# Shaping a minibinder to the Pneumocystis yippee-like protein

A surface that mixes hydrocarbon, charge and backbone polar groups poses an awkward problem: a binder must cover the nonpolar parts without stranding polar atoms that have lost their water. The target here was such a surface, on the yippee-like protein of Pneumocystis, and the binder was a helical protein of 64 residues.

Target sequence: MKEVSLKDFNSYFCICGEYSLSISTDLKNLPKRQYDNALIVNKTKHTFRITFIKQPEPLILERENGYEKRWMYTCRRCELWLAYELQGVETAKNYLYIISKALISEPFAIS

Starting binder: QEFLFARERFKGLSLKEAIRIALKSGKLPKRQKRLFRRYLKNKKISDENAIVILEQFVYIYFIR

Predicted starting complex, target first:
């Protein structure tokens, strides 16, 4: 049985200031994907809420030994890429990959 | 690595010079143009944040 405490949730914002993510851990505690340093959210270990929008068509990235498909998530306000998944709708999705440098912990609301 | 595409596209230019070119292209979403303008005015957008926006712009419009 999981116990969820609101005091343990951290909220993160797009660089544009738009609320984007709340998650049951600090992002600095997440493992990093070695390929691009994206932060790895294991969906079975963490409770989270997102506002960014999954794009229906994957982005195809060329790699040295093949291709990587990414289903990108964009900020609902400014359309910046904030996250991605490596699996489409047909398979179990265990991981969400966060583009941490596109998120900030305190929005700059002054003008 | 995270800056690789923008570094190659704007080789020899400063970050601010590259951002001015991106702004003049007319291809940026309106709210991303606003973020770049804030950066150029030293209004709380870090170099690291600006690089993220620039890298994605270069990928979308020059790399695919």
């Amino acid at each position: 049985m999981k116990e969820v405490s609101l005091k343990d949730f951290n909220s993160y914002f797009c660089i544009c200031g738009e609320y984007s993510l709340s998650i049951s851990t600090d992002l600095k505690n997440l493992p990093k994907r070695q390929y691009d340093n994206a932060l790895i959210v294991n969906k079975t270990k963490h409770t989270f809420r997102i506002t960014f929008i999954k794009q229906p068509e994957p982005l195809i990235l060329e790699r040295e030994n093949g291709y990587e498909k990414r289903w990108m998530y964009t900020c609902r306000r400014c359309e910046l890429w904030l996250a991605y998944e490596l699996q489409g709708v047909e398979t179990a999705k265990n991981y969400l990959y966060i583009i941490s440098k596109a998120l900030i912990s305190e929005p700059f609301a002054i003008s | 690595q995270e800056f690789l595409f923008a570094r190659e596209r704007f080789k020899g230019l400063s970050l601010k010079e590259a951002i001015r070119i991106a702004l003049k292209s007319g291809k940026l979403p309106k709210r991303q143009k606003r973020l770049f303008r804030r950066y150029l005015k030293n209004k709380k957008i870090s170099d690291e944040n600006a690089i993220v926006i620039l890298e994605q712009f270069v990928y979308i419009y020059f790399i695919r």

The binder faced the loops and neighbouring strands and helices of the target mainly through its third and fourth helices. All structures and binding effects below came from computation, not experiment. Each variant was built from, and compared with, the best design so far, termed the incumbent.

## Arg34→Val

According to the structural model, Arg34→Val left binding essentially unaffected, and it was not kept. Arg34, in the third helix, lay near the like-charged target Arg77, whereas valine made no lasting contact. Any repulsion between the arginines apparently cost little.

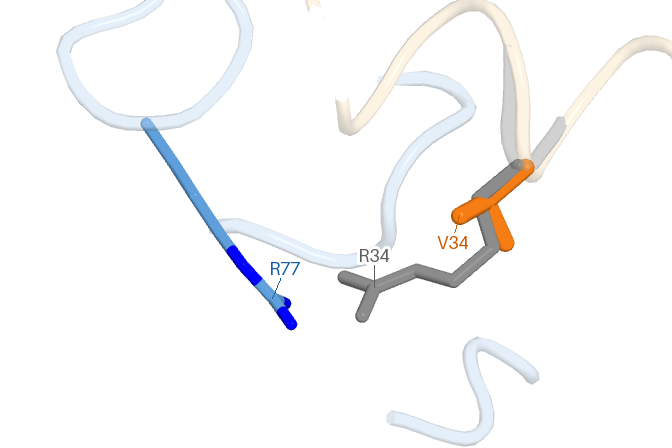
Arg34→Val beside target Arg77, with the old side chain in gray, the new in orange and target residues in blue. Dashes in these pictures mark polar contacts in a single prediction; a bond that most other predictions lack is treated as absent in the text.

## Gln56→Ile

Gln56→Ile was evaluated next, and the prediction was strongly unfavorable. From the fourth helix, glutamine had rested against target Leu80 and Trp81 and hydrogen-bonded to the Trp81 backbone. With isoleucine, the binder could not be reliably placed. A hydrocarbon side chain cannot supply that bond, which may explain its poor showing even among nonpolar neighbours.

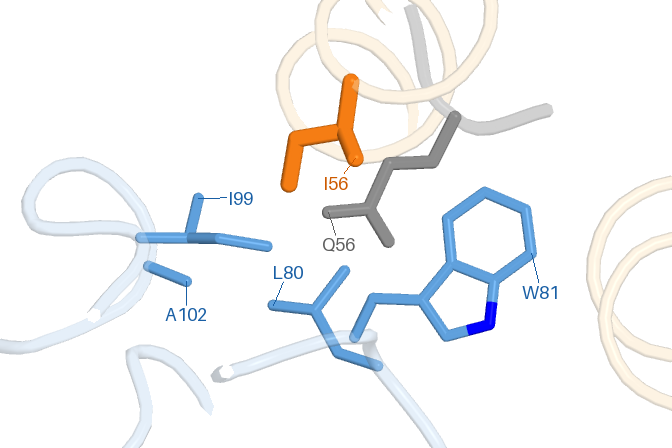
Gln56→Ile with target Leu80, Trp81, Ile99 and Ala102.

## Ile60→Arg

Against the incumbent, Ile60→Arg was predicted to bind better, and it was carried forward. Arginine preserved this fourth-helix position's contact with target Trp81 and added a hydrogen bond to the target's Glu79 backbone. Its long stem and polar tip plausibly served both purposes, although binder Leu35, Glu48 and Asn49 lost contacts elsewhere.

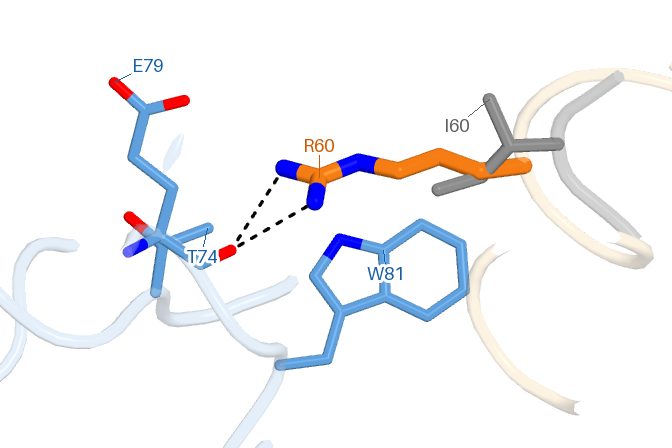
Ile60→Arg with target Thr74, Glu79 and Trp81.

## Gln32→Trp

Gln32→Trp was computed to be favorable for binding and joined the incumbent. Glutamine, in the third helix, had hydrogen-bonded to the backbone of target Cys78. Tryptophan retained such a bond while also lying against Cys78 and Leu80, and binder Leu35 regained target Ile15. The indole probably helped by burying nonpolar surface while still offering a hydrogen-bond donor.

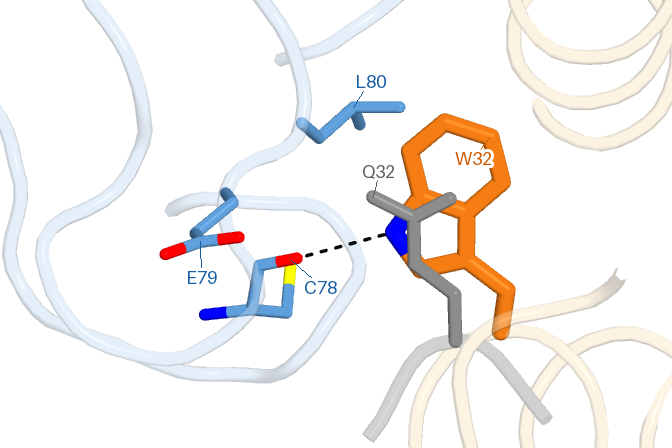
Gln32→Trp with target Cys78, Glu79 and Leu80.

## Arg31→Leu/Arg37→Glu/Ile51→Trp/Arg60→Asn

In the model, Arg31→Leu/Arg37→Glu/Ile51→Trp/Arg60→Asn increased binding, and all four mutations were retained. Leu31, in the third helix, touched target Arg77 and Cys78 as arginine had, but without the like charge. Binder positions 37 and 51 made no persistent contact before or after, and Asn60 gave up the arginine's contacts, showing them to be dispensable in this background. Meanwhile, binder Glu2 engaged target Asn37 and Lys101.

Relief of repulsion near Arg77 was a plausible contributor, but no mutation could be credited individually.

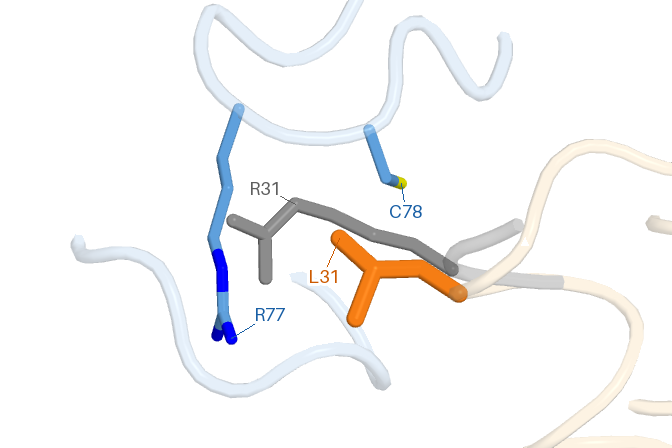
Arg31→Leu with target Arg77 and Cys78.

## Glu2→Gln/Leu35→Val/Gln56→Ile/Tyr59→Ile

The computed verdict on Glu2→Gln/Leu35→Val/Gln56→Ile/Tyr59→Ile was strongly unfavorable, and the set was discarded. No dependable complex emerged. The mutations removed the charge with which Glu2 paired with target Lys101, shortened the leucine covering target Ile15 and Cys16, and replaced the aromatic ring against target Leu59 and Trp81. Gln56, now bonded to the target backbone at both Glu79 and Trp81, was also lost. Since Gln56→Ile alone had been disruptive, the other three could not be judged.

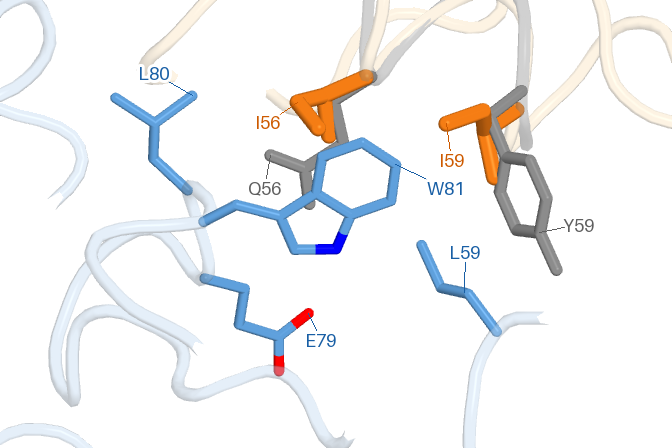
Gln56→Ile and Tyr59→Ile, laid onto the earlier design's pose, with target Leu59, Glu79, Leu80 and Trp81.

## Glu48→Arg

The Glu48→Arg variant was predicted to bind far worse than the incumbent and was dropped. Glutamate, in the fourth helix, had lain against target Lys101; arginine brought a second positive charge there. Binder Glu2 also lost its hold on target Asp36 and Asn37. Repulsion was the likely cause, and new contacts farther along the helix did not compensate.

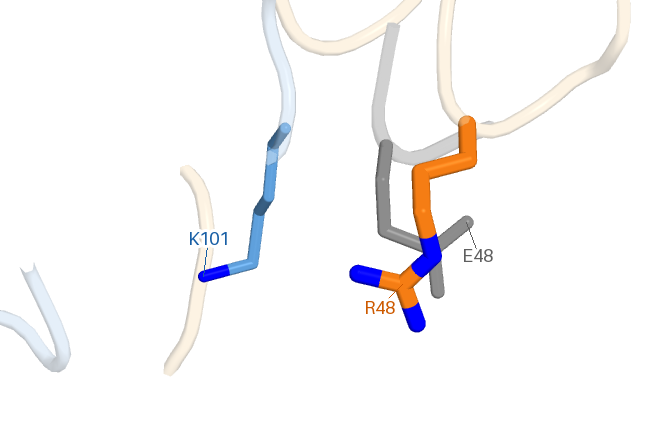
Glu48→Arg beside target Lys101.

## Tyr59→Leu

Tyr59→Leu was modelled as highly unfavorable for binding and was not adopted. Tyrosine, late in the fourth helix, had spanned target Leu59 and Trp81, while leucine reached only Trp81. Binder Trp32 and Val52 also lost contact with target Cys78 and Leu80, respectively. The smaller side chain seemed unable to bridge the patch.

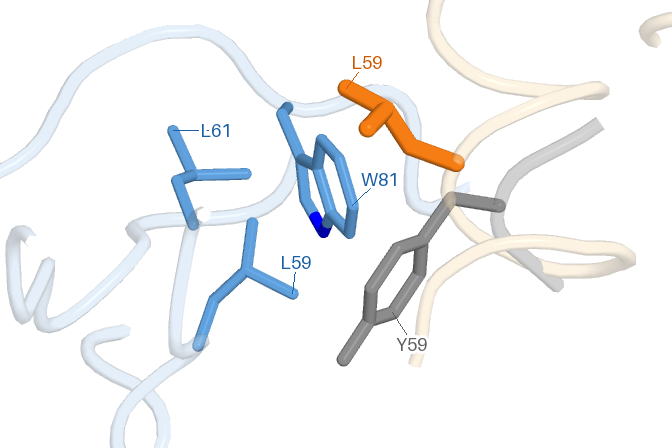
Binder Tyr59→Leu with target Leu59, Leu61 and Trp81.

## Phe5→Tyr

According to the model, Phe5→Tyr made little difference to binding, so phenylalanine stayed. Both rings, projecting from the first helix, met target Leu61, and tyrosine added a hydrogen bond to the target's Glu62 backbone. That bond may only have repaid the cost of taking the hydroxyl out of water.

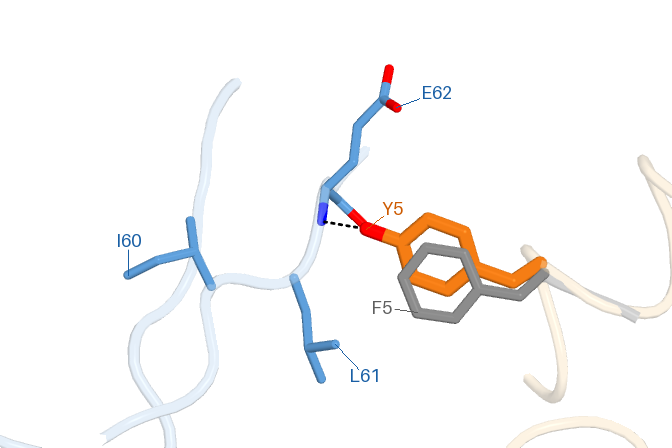
Phe5→Tyr with target Ile60, Leu61 and Glu62.

## Gln56→Lys

When Gln56→Lys was evaluated, the prediction was decidedly unfavorable, and glutamine was kept. As with isoleucine, the model found no trustworthy binding arrangement. Polarity alone evidently did not suffice. Glutamine's neutral amide can both donate and accept hydrogen bonds, which likely suited the target backbone at Glu79 and Trp81; lysine only donates, and its charge is costly to bury.

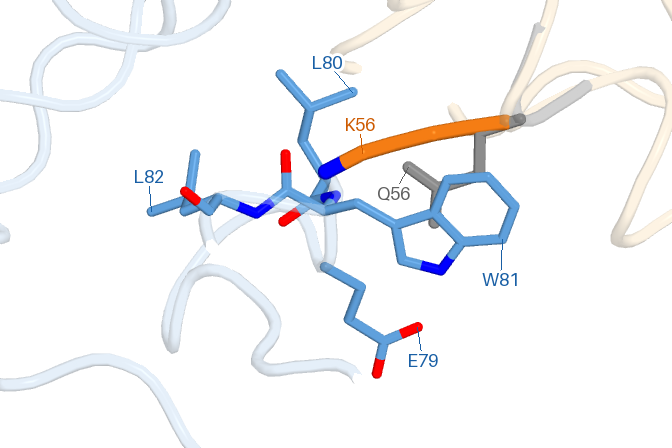
Gln56→Lys, laid onto the earlier design's pose, with target Glu79, Leu80, Trp81 and Leu82.

## Phe5→Gly

Compared with the incumbent, Phe5→Gly had much weaker predicted binding and was set aside. The contact with target Leu61 vanished, the binder shifted, and its Glu2 left target Asp36 and Asn37. Given that tyrosine was tolerated, the ring probably anchored the N-terminal region, although glycine may also have loosened the first helix.

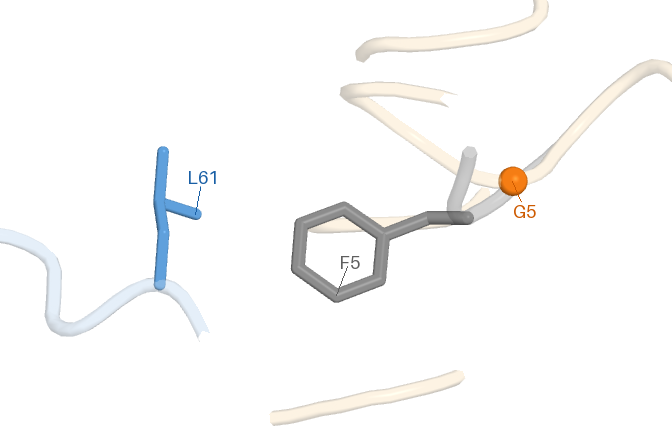
Phe5→Gly beside target Leu61.

## Tyr59→Trp

Tyr59→Trp was expected to be unfavorable for binding, though less severely than leucine, and tyrosine remained. The indole kept target Leu59 and Trp81 and reached Leu61. However, binder Trp32 lost target Cys78, and Val52 lost target Leu80 and Ile99. The larger ring may have gained local contact at the expense of the central fit.

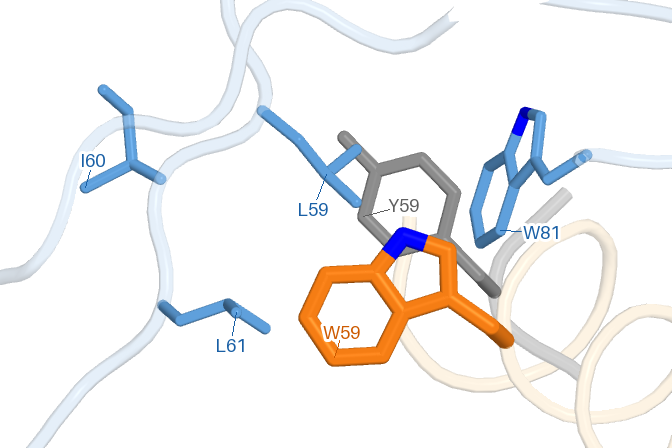
Binder Tyr59→Trp with target Leu59, Ile60, Leu61 and Trp81.

## Glu2→Asp/Leu4→Tyr/Leu35→Asn/Glu48→Asp

The model indicated that Glu2→Asp/Leu4→Tyr/Leu35→Asn/Glu48→Asp greatly decreased binding, and none was retained. Both aspartates formed salt bridges with target Lys101, and Asp2 kept the hydrogen bond to target Asn37 but no longer nestled against it or Asp36. Tyr4 lost leucine's marginal contact with target Tyr35, and Asn35 only grazed target Ile15 and Cys16. Binder Val52 and Gln56 also lost contacts. Poorer nonpolar coverage may have outweighed the charge pairing, but the individual effects were not separable.

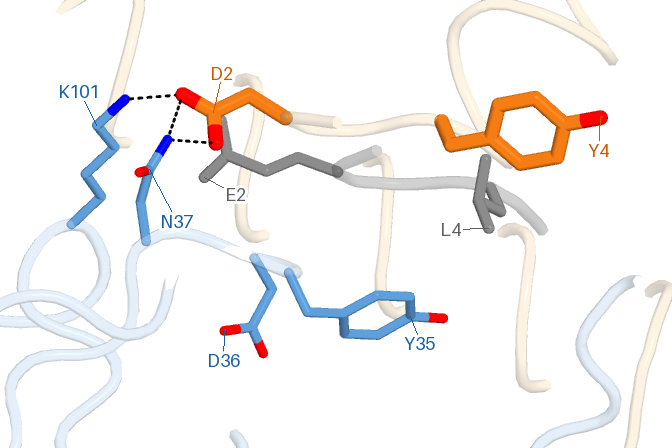
Glu2→Asp and Leu4→Tyr with target Tyr35, Asp36, Asn37 and Lys101.

## Asn49→Asp

For Asn49→Asp, the computed call was strongly unfavorable, and the incumbent stood. Aspartate still touched target Ile15 from the fourth helix, but the hydrogen bond to the target's Lys101 backbone disappeared, as did binder Glu2's contacts with target Asp36 and Asn37. The similar shape suggested a chemical cause: a carboxylate lacks the amide's donor group.

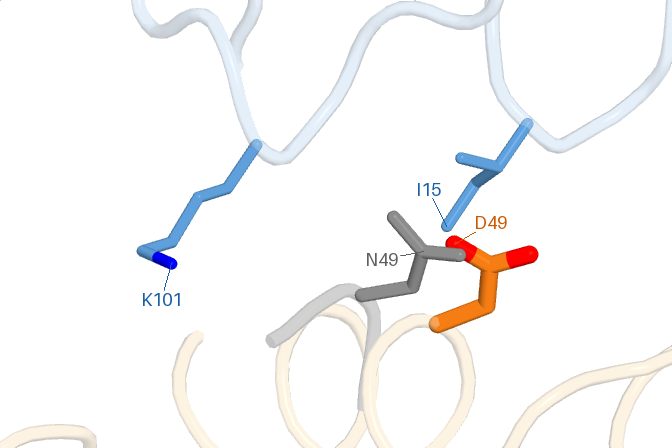
Asn49→Asp with target Ile15 and Lys101.

## Glu2→Trp

The Glu2→Trp variant was judged far worse in predicted binding and was not pursued. From the N-terminal loop, glutamate had touched target Asp36, hydrogen-bonded to Asn37 and paired with Lys101. With tryptophan, no credible placement was obtained. A bulky, uncharged ring presumably suited this polar region poorly.

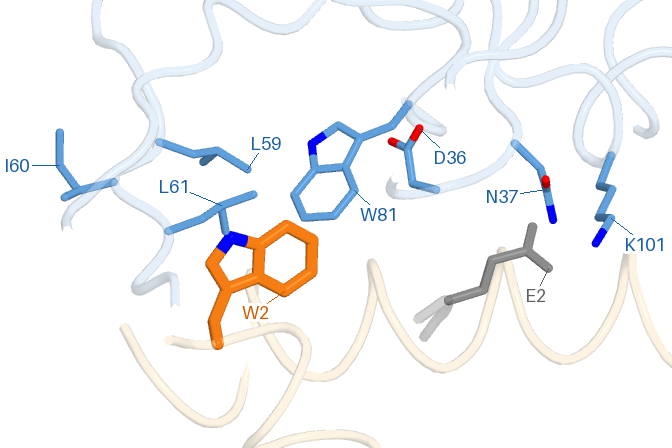
Glu2→Trp, laid onto the earlier design's pose, with target Asp36, Asn37, Leu59, Ile60, Leu61, Trp81 and Lys101.

## Glu48→Pro

Glu48→Pro was predicted to be very unfavorable for binding and was rejected, the binder's position again being uncertain. Proline removed the acidic side chain beside target Lys101. Lacking a backbone NH, it may also have disturbed the fourth helix, which carried much of the interface.

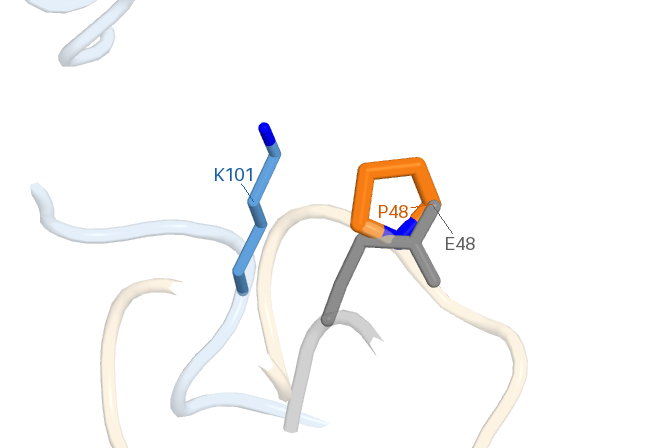
Glu48→Pro, laid onto the earlier design's pose, beside target Lys101.

## The resulting design

The best design overall carried Arg31→Leu/Gln32→Trp/Arg37→Glu/Ile51→Trp/Ile60→Asn. It was predicted to bind far better than the starting binder, with a confidently modelled interface.

Final binder: QEFLFARERFKGLSLKEAIRIALKSGKLPKLWKRLFERYLKNKKISDENAWVILEQFVYNYFIR

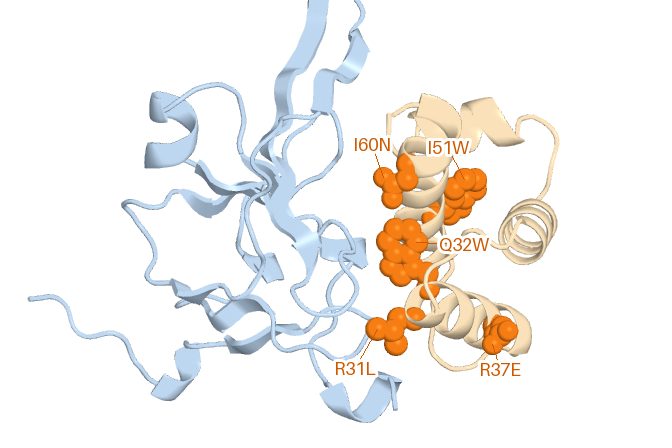
The final complex, with the target in pale blue, the binder in pale orange and side chains that differ from the start as orange spheres.

## What the target asks of a binder

The predictions favored side chains that combined packing with hydrogen bonds to the target backbone: binder Gln56 at Glu79 and Trp81, Asn49 at Lys101, and Trp32 at Cys78. Around these lay nonpolar contacts, none tested singly, from binder Leu35, Val52 and Ile53 to the target patch comprising Ile15, Cys16, Leu80, Ile99 and Ala102. Aromatic rings were preferred at binder position 5, either phenylalanine or tyrosine against target Leu61, and at position 59, where tyrosine best suited target Leu59 and Trp81.

The models also favored glutamate at binder positions 2 and 48, near target Lys101, and accommodated a neutral leucine at 31 beside target Arg77. Positions 34 and 60 appeared more permissive. They argued against replacing the amides at 49 and 56, arginine or proline at 48, tryptophan at 2, glycine at 5, and either leucine or tryptophan at 59.